How does an antibody hold a surface where acidic side chains sit beside exposed hydrophobic ones? Covering the greasy patches can also strip water from nearby charges, which then need new partners. This site on the ribosomal processing cysteine protease Prp from Mahella poses that problem across strands, loops and a short stretch of helix. All structures and binding effects here are computed predictions, not laboratory measurements.

Target sequence: MISVKFYKAENGSIKGFSIEGHANYGDEGGDIVCAAVSMVAQTTALSLQELLNIPIQLEMDKGNMICFLPDEYGRTQDDAQLLLRAMELGLKNIEQGYKGNIRIIEEGV

Starting antibody Fv: VH: QVQLQQPGTELVKPGASVKLSCKASGYTSYLYSFHWVKQRPGQGLEWIGHIIPEFDYTNYNEKFKRMATLTVDKSSSTAYMQLSSLTSEDSAVYYCARGRLLKLNYLEYWGQGTSVTVSS VL: EIQMTQTTSSLSASLGDRVTISCRASQDIRKRLNWYQQKPDGTVKLLIYYANKLKSGVPSRFSGSGSGTDYSLTISNLEQEDIATYFCQQTYISSRTFGGGTKLEIK

Predicted starting complex, target first:
């Protein structure tokens, strides 16, 4: 089971996300979900850092990814939110097709 | 304001281990990290690693990976660093510091440091 | 591993002077650079984050600049309390390397 948390401010702004418990190898659909979640999450983090030049806090090891944006990062806030909401949309779509493999959680900050 | 309390001194024999503490008090925001920094006498600062209590996640400077172990007791807001197999090269002041993930994780609060002396 | 170099290890200046302390990274760190002050008693505090942003409560005579590999801390109108050692730190990669420090003394 992969757990994805989106950390949101009261105004709905996504401040970050975490991903834990990558799917076990050999589960039906588990390898597909693990690869999809990894690609969507890493592409989002790279886009924030390299395309928008946002000083994200990014921590990764086997089975974990932690990505947080600072409270303020200038004029790219709308673009960053679009990328983060696109990630959330994509992962929720995967969740609908693979409910035993992934769970998406919203957390207030 | 956050305050970080560290013991002032520790005396340790070569080859032994020591467990250093760092207690946070005062207002704490969500999503914070504890960092540890070494300074030998007359020398600069070296980042040892950090722990993020929310995720139980640790990351270490490669130089310290084999000797340092970071833990946290969330209920007491106390971070710990265990240093093992100490030599005279490990005699130093060890600072703890605290960052917030939403504030670029810069080291905004510092303890006064614990002076560790390794002597036979 | 990103190396952070402060080529000037020690500086002397007079009260009221403008002082610039340099820091160079071994690769582009995208302005992920902080400046810290360590007083003679060992007390450390943050001055500047993200290369040029002043931490709340820090006197406005401190400023930071730079991009890419080259960064600097400027202290205008030097005061007695500015006697300290100044460290840069990169936060672009997880090793979070400090520079070697620049000790500032007042003549």
């Amino acid at each position: 089971m992969i757990s994805v948390k989106f950390y949101k401010a009261e105004n709905g702004s996504i401040k970050g996300f975490s991903i834990e418990g990558h799917a076990n190898y050999g589960d039906e659909g588990g390898d597909i979900v693990c690869a999809a979640v990894s690609m969507v999450a890493q592409t989002t983090a790279l886009s924030l850092q390299e395309l928008l030049n946002i000083p994200i806090q990014l921590e990764m090891d086997k089975g974990n990814m932690i990505c947080f944006l600072p409270d303020e990062y200038g004029r790219t806030q709308d673009d960053a939110q679009l990328l983060l909401r696109a990630m959330e949309l994509g992962l929720k779509n995967i969740e609908q097709g693979y409910k035993g493999n992934i769970r998406i959680i919203e957390e207030g900050v | 304001q956050v305050q970080l309390q560290q013991p002032g001194t520790e005396l340790v024999k070569p080859g032994a281990s020591v467990k250093l503490s760092c207690k946070a008090s005062g207002y704490t925001s969500y999503l914070y990290s504890f960092h540890w920094v070494k300074q030998r006498p007359g020398q600069g600062l070296e980042w040892i690693g950090h722990i993020i209590p929310e995720f139980d996640y640790t990351n270490y400077n490669e130089k310290f990976k084999r000797m340092a172990t970071l833990t946290v007791d969330k209920s007491s807001s106390t971070a710990y660093m265990q240093l093992s197999s100490l030599t005279s090269e490990d005699s130093a002041v060890y600072y703890c510091a605290r960052g917030r993930l939403l504030k670029l994780n810069y080291l905004e609060y510092w303890g006064q440091g614990t002076s560790v002396t390794v002597s036979s | 591993e990103i190396q952070m170099t402060q080529t000037t290890s020690s500086l002397s200046a007079s009260l009221g002077d403008r002082v610039t302390i340099s820091c160079r990274a071994s690769q582009d760190i995208r302005k992920r650079l902080n400046w810290y002050q360590q007083k003679p008693d060992g007390t450390v505090k943050l001055l500047i984050y993200y290369a040029n942003k002043l931490k709340s409560g820090v006197p406005s005579r401190f400023s930071g600049s730079g991009s890419g590999t080259d960064y600097s801390l400027t202290i205008s109108n030097l005061e007695q309390e500015d006697i300290a050692t100044y460290f840069c730190q990169q936060t672009y990669i997880s090793s979070r390397t400090f520079g070697g420090g620049t000790k500032l003394e007042i003549k």

HC and LC mark the antibody's heavy and light chains, and residues without either tag belong to the target. Numbering runs sequentially along each chain. The starting design is the first running best.

## Step 1: HC Lys103 and Leu104

Problem: What does HC p.Lys103Val/p.Leu104Tyr do in CDR-H3?

Solution: The variant ranks far worse. Beforehand, HC Lys103 forms a salt bridge with target Asp71, while HC Leu104 rests against Pro55 and Pro70 and hydrogen-bonds through its backbone to Gln57. The variant cannot be placed reliably. Lost charge pairing or added bulk could be responsible, but the mutations cannot be judged separately.

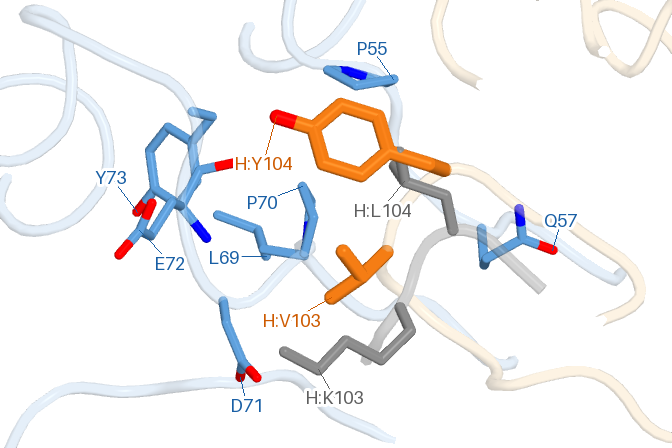
HC p.Lys103Val/p.Leu104Tyr is overlaid on the earlier pose near Pro55, Gln57, Pro70 and Asp71, with old side chains gray, new ones orange and target residues blue. Each close-up shows one of several predicted models, with close polar atoms joined by dashes; some don't hold up in repeat predictions, and the text doesn't count them.

## Step 2: HC Gly99

Problem: Is there room in CDR-H3 for HC p.Gly99Ile?

Solution: Predicted binding is greatly improved, and this becomes the running best. The glycine has no lasting target contact, and isoleucine only grazes Gln57. Elsewhere, a backbone hydrogen bond to Gln57 passes from HC Leu104 to HC Arg100, HC Tyr30 gains packing against Glu107, and HC His50 against Glu59. The benefit may therefore be indirect, with the branched residue shaping a loop that glycine leaves flexible.

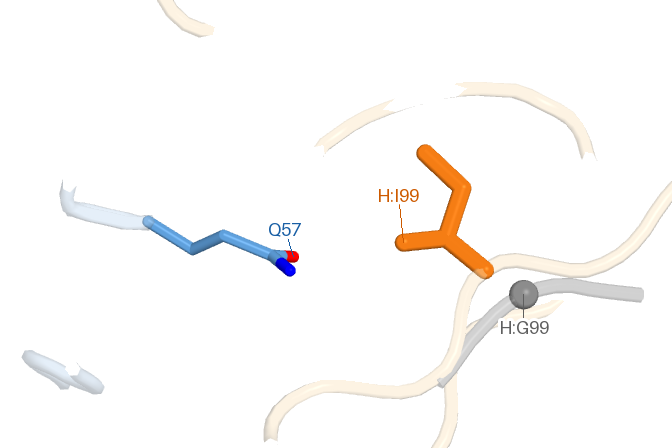
HC p.Gly99Ile is shown with target Gln57.

## Step 3: HC Leu102

Problem: How does CDR-H3 respond to HC p.Leu102Glu?

Solution: The variant underperforms badly in silico. Leucine lies against target Phe68 and Val109 and shares a backbone hydrogen bond with Asp71. Glutamate loses these contacts and merely brushes Leu69, suggesting that a carboxylate suits this hydrophobic patch poorly.

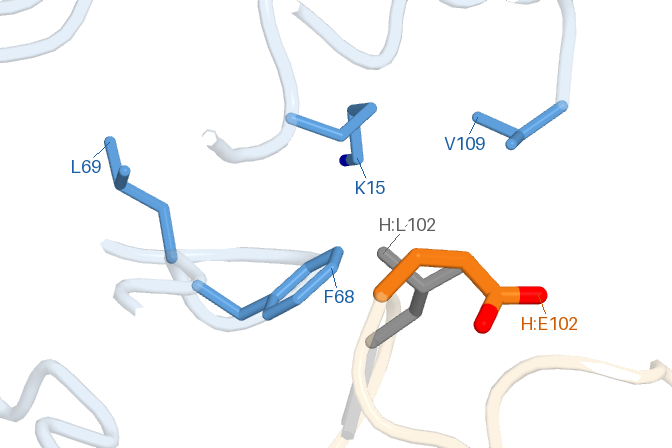
HC p.Leu102Glu is shown among target Lys15, Phe68, Leu69 and Val109.

## Step 4: LC Arg30

Problem: What follows from reversing a CDR-L1 charge with LC p.Arg30Glu?

Solution: Predicted binding is sharply reduced. Arginine engages target Glu50 through a salt bridge, packing and a hydrogen bond to its backbone, and also hydrogen-bonds to Asn53. The variant has no dependable pose, but repulsion between the glutamates is a plausible cause.

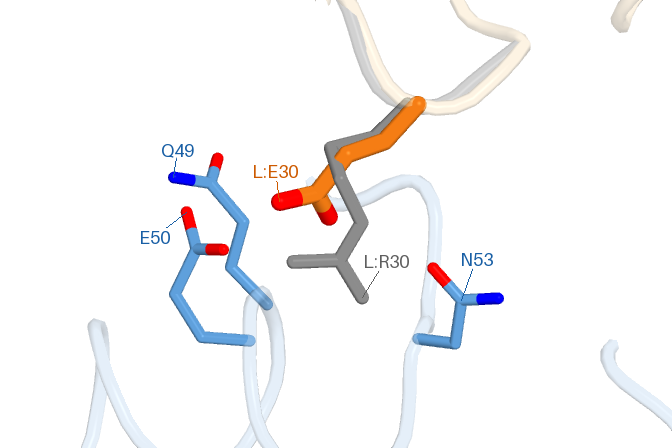
LC p.Arg30Glu is overlaid on the earlier pose beside target Gln49, Glu50 and Asn53.

## Step 5: HC Leu101

Problem: How does HC p.Leu101Asp fare in CDR-H3?

Solution: It ranks much worse. Leucine covers part of target Phe68, whereas aspartate finds no stable partner. HC Leu102 gains contact with Gln57, but backbone hydrogen bonds from HC Arg100 to Gln57 and HC Leu102 to Asp71 disappear, as does HC Tyr30's packing against Glu107. Replacing a hydrophobic contact with a short acid appears to unsettle the loop.

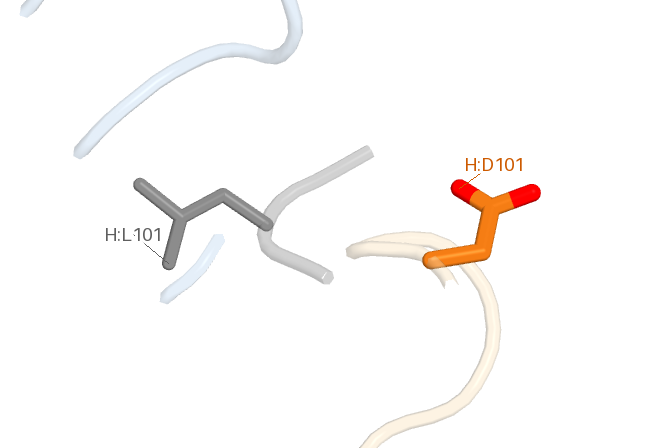
HC p.Leu101Asp is shown with the old binder overlaid on the new pose and no target residue close enough to draw.

## Step 6: HC Tyr30 and LC Arg32

Problem: What happens with the conservative pair HC p.Tyr30Phe/LC p.Arg32Lys?

Solution: The predicted effect is strongly negative. HC Tyr30, in CDR-H1, touches and hydrogen-bonds to target Glu107. LC Arg32, in CDR-L1, hydrogen-bonds to Asn53 and the backbones of Gln49 and Ile54. Removing the hydroxyl and guanidinium groups could disrupt these bonds, but the new pose is uncertain and neither mutation can be singled out.

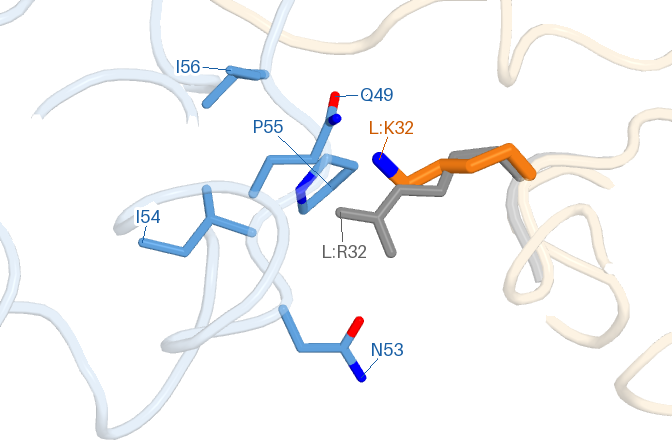
LC p.Arg32Lys is overlaid on the earlier pose near target Gln49, Asn53, Ile54 and Pro55.

## Step 7: LC Ser94

Problem: What does LC p.Ser94Ile bring to CDR-L3?

Solution: The variant is predicted to bind far worse. Serine hydrogen-bonds to target Glu59, which an isoleucine side chain cannot do. Hydrocarbon beside that carboxylate may be costly, though no reliable pose confirms this.

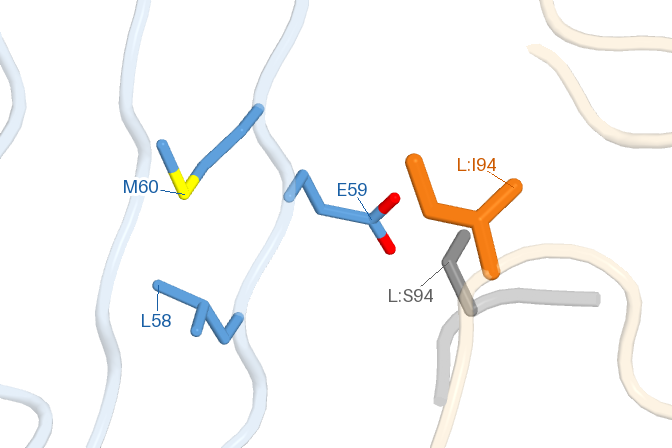
LC p.Ser94Ile is shown with target Leu58, Glu59 and Met60.

## Step 8: LC Ser94 again

Problem: How does a polar ring fare here, with LC p.Ser94His?

Solution: It also ranks far below the running best. Serine's hydrogen bond to target Glu59 gives way to a glancing contact. Polarity alone seems insufficient in this design, perhaps because the ring cannot match serine's geometry.

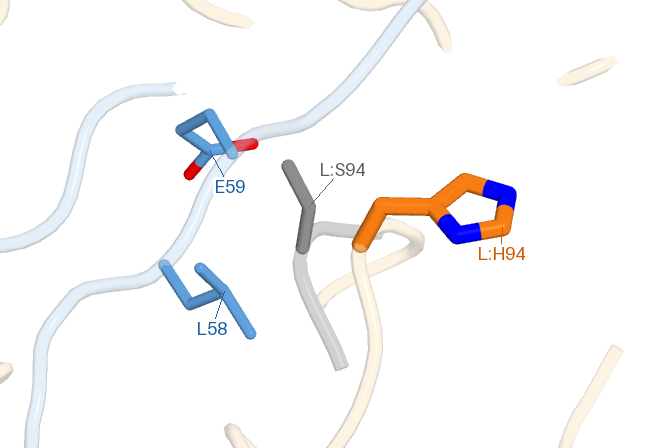
LC p.Ser94His is shown beside target Leu58 and Glu59.

## Step 9: HC Tyr30

Problem: What is the effect of HC p.Tyr30Lys in CDR-H1?

Solution: The variant outperforms the running best in silico and replaces it. Tyrosine's packing and hydrogen bond with target Glu107 become a salt bridge. HC Leu31 gains contact with Val109 and HC Glu54 hydrogen-bonds to Tyr7, while LC Arg32 loses its bond to Asn53. A positive charge probably suits Glu107, especially with the acidic HC Glu54 nearby.

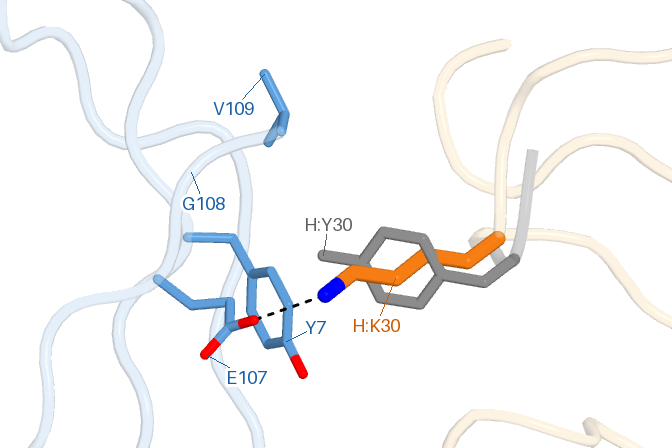
HC p.Tyr30Lys is shown with target Tyr7, Glu107 and Val109.

## Step 10: HC Ile52

Problem: Does moving a methyl branch in CDR-H2, with HC p.Ile52Leu, matter?

Solution: Predicted binding is essentially unchanged, so the running best stays. Isoleucine skims target Glu59 and Ile66, while leucine settles against Ile66. LC Arg30 loses its packing against Glu50, possibly offsetting the gain.

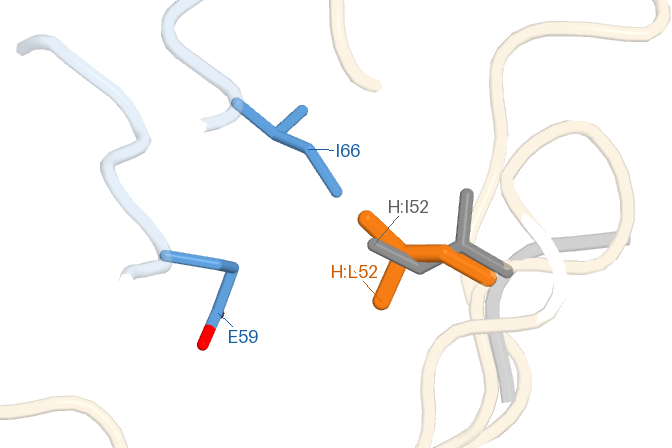
HC p.Ile52Leu is shown beside target Glu59 and Ile66.

## Step 11: HC Ser29

Problem: What does HC p.Ser29Asn do in CDR-H1?

Solution: It ranks about the same and is not kept. Neither residue contacts the target consistently, which may explain the tolerance. Elsewhere, LC Arg32 gains packing against Asn53 and HC Leu31 loses it against Val109.

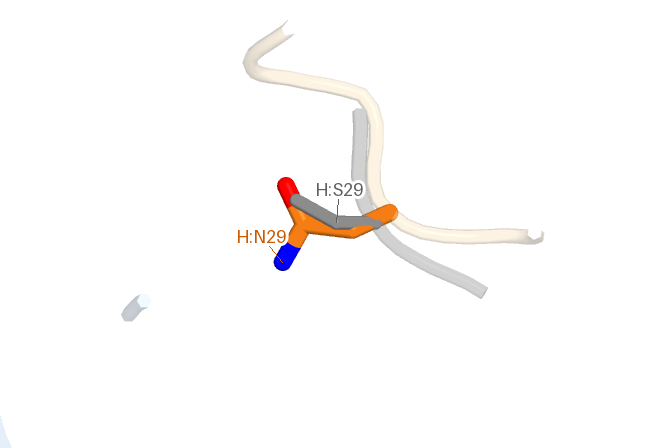
HC p.Ser29Asn is shown with no target residue within drawing range.

## Step 12: HC Ile52 and Leu104

Problem: How does HC p.Ile52Leu/p.Leu104Gly fare across CDR-H2 and CDR-H3?

Solution: The pair is predicted to bind better and becomes the running best. HC Leu52 again meets target Ile66. HC Gly104 gives up leucine's packing against Pro55 and Pro70, but both residues hydrogen-bond through the backbone to Gln57 here. HC Leu101 replaces HC Arg100 as a backbone partner of Gln57, HC Lys103 gains a backbone bond with Asp71, and LC Arg32 regains Asn53. HC Leu31 loses Val109, and HC Glu54 its bond to Tyr7.

Because HC p.Ile52Leu alone is neutral, the glycine appears to matter, by itself or in combination. It may let the loop's backbone fit the target more closely.

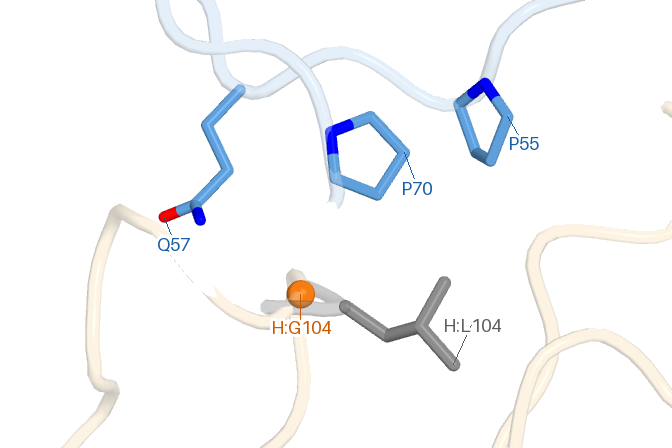
HC p.Leu104Gly is shown with target Pro55, Gln57 and Pro70.

## Step 13: LC Arg32

Problem: What happens when LC p.Arg32Gln removes a CDR-L1 charge?

Solution: The predicted effect is neutral, and arginine stays. Glutamine still lies against target Pro55 but drops the hydrogen bonds to Asn53 and the Ile54 backbone. LC Tyr92 gains contact with Gln49, while HC Leu102 loses its backbone bond with Asp71. Arginine's charge thus seems dispensable here.

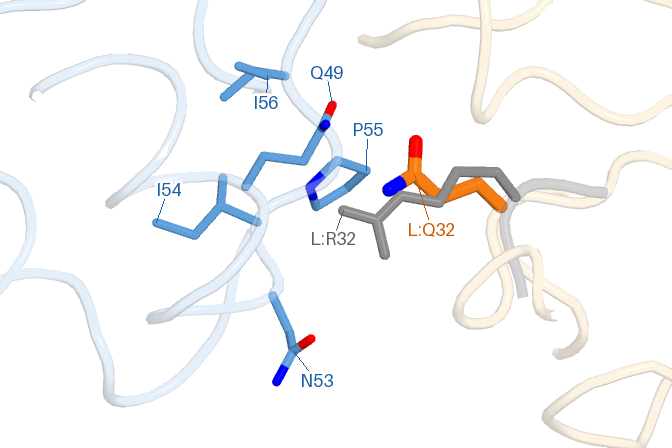
LC p.Arg32Gln is shown near target Gln49, Asn53, Ile54 and Pro55.

## Step 14: LC Lys31

Problem: Does the neighboring mutation LC p.Lys31Arg make a difference?

Solution: The variant ranks level with the running best and is set aside. Neither side chain holds a target contact and the charge is preserved, so the interface probably feels little change.

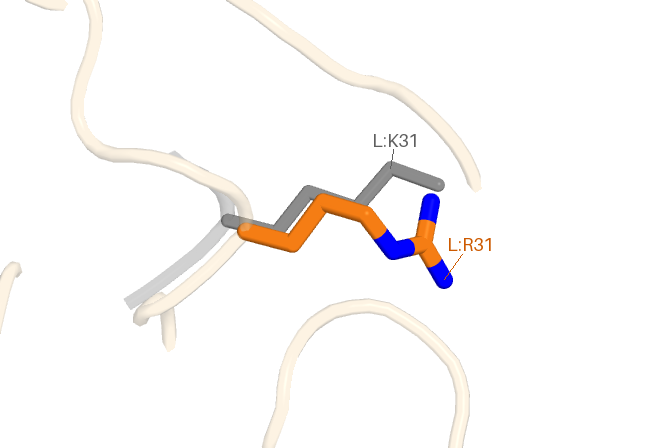
LC p.Lys31Arg is shown with no target residue near enough to include.

## Step 15: HC Leu102 and LC Ser94

Problem: What results from HC p.Leu102Ile/LC p.Ser94Lys?

Solution: Predicted binding is about unchanged, and neither mutation is kept. HC Ile102 retains target Phe68 and the backbone bond with Asp71 but loses Lys15 and Val109, while HC Leu31 picks up Val109. LC Ser94 now only grazes Glu59, and lysine makes no lasting contact. Serine may be easier to replace once its hydrogen bond is gone, although this pair does not isolate that effect.

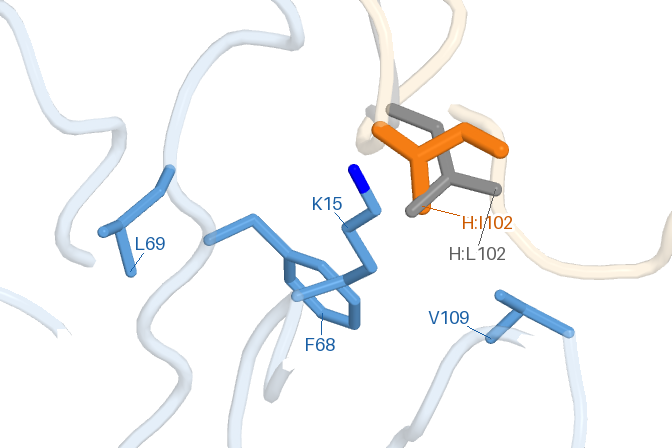
HC p.Leu102Ile is shown among target Lys15, Phe68, Leu69 and Val109.

## Step 16: LC Tyr50

Problem: How does removing a CDR-L2 hydroxyl with LC p.Tyr50Phe play out?

Solution: The variant performs comparably in silico, and tyrosine remains. Both rings rest on target Pro55, suggesting that the hydroxyl adds little.

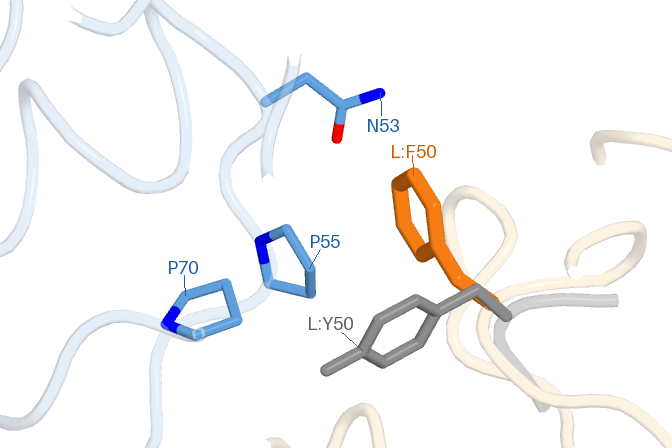
LC p.Tyr50Phe is shown with target Asn53, Pro55 and Pro70.

## Step 17: HC Asn59

Problem: What does HC p.Asn59Gly do in CDR-H2?

Solution: It ranks much the same and is not adopted. Asparagine's faint contact with target Glu59 vanishes, along with HC His50's hydrogen bond to that residue. The contacts do not explain why this costs so little.

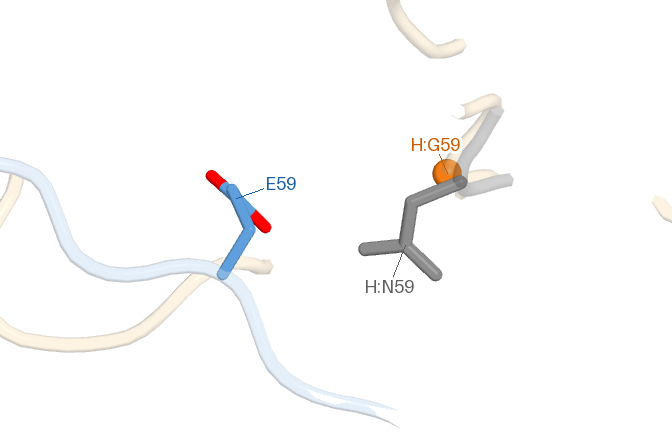
HC p.Asn59Gly is shown beside target Glu59.

## Step 18: LC Tyr50 again

Problem: What if LC p.Tyr50Ile replaces the ring altogether?

Solution: The predicted effect is neutral, and the running best stands. Isoleucine meets target Pro55 as tyrosine does, so a nonpolar surface seems sufficient, aromatic or not.

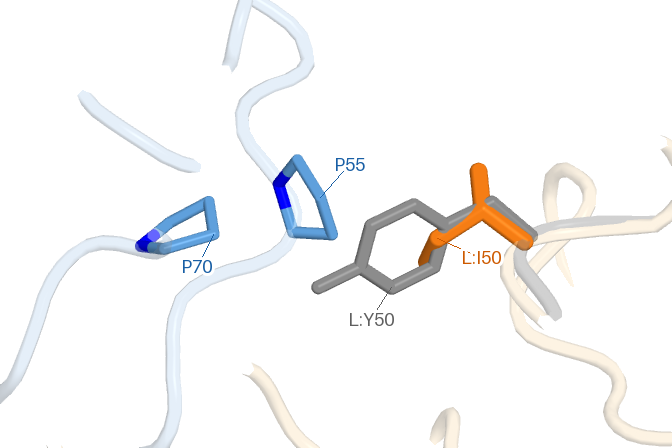
LC p.Tyr50Ile is shown with target Pro55 and Pro70.

## What the predictions favor

The overall best design comes from step 12 and ranks far better than the start. It carries HC p.Tyr30Lys/p.Ile52Leu/p.Gly99Ile/p.Leu104Gly, and its interface is modelled with confidence.

Final sequence: VH: QVQLQQPGTELVKPGASVKLSCKASGYTSKLYSFHWVKQRPGQGLEWIGHILPEFDYTNYNEKFKRMATLTVDKSSSTAYMQLSSLTSEDSAVYYCARIRLLKGNYLEYWGQGTSVTVSS VL: EIQMTQTTSSLSASLGDRVTISCRASQDIRKRLNWYQQKPDGTVKLLIYYANKLKSGVPSRFSGSGSGTDYSLTISNLEQEDIATYFCQQTYISSRTFGGGTKLEIK

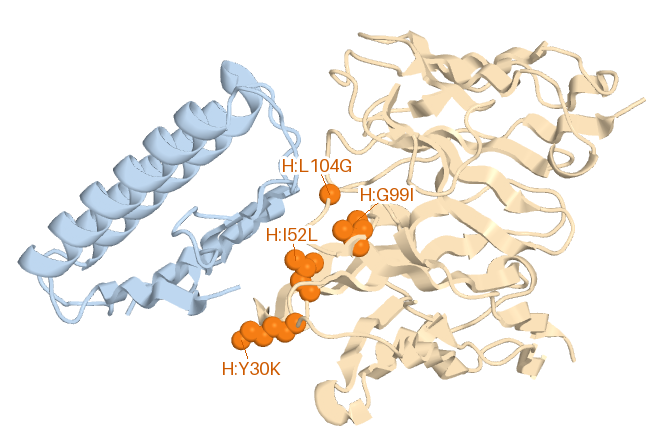
The final complex shows the target in pale blue and the binder in pale orange, with side chains that differ from the start as orange spheres.

The predictions favor hydrophobic cover for the target's strands. HC Leu31, HC Phe55, HC Leu101 and HC Leu102 surround Phe68, while HC Leu52 and HC Tyr57 meet Ile66. Over Pro55, in a target loop, LC position 50 accepts an aromatic or aliphatic side chain.

They also favor positive partners for the target's acids: HC Lys30 for Glu107, HC Lys103 for Asp71, LC Arg30 for Glu50 and LC Arg96 for Glu59, which also accepts hydrogen bonds from HC His50 and HC Tyr57. Of these pairings, only those at HC 30 and LC 30 are tested by single mutations. In CDR-H3, HC Ile99 and HC Gly104 (the latter tested alongside HC Leu52) are favored, probably because they help the backbone reach Gln57 and Asp71.

The predictions argue against acids at HC 101, HC 102 or LC 30, and against isoleucine or histidine at LC 94 while its serine hydrogen-bonds to Glu59. HC p.Lys103Val/p.Leu104Tyr and HC p.Tyr30Phe/LC p.Arg32Lys are likewise disfavored as pairs.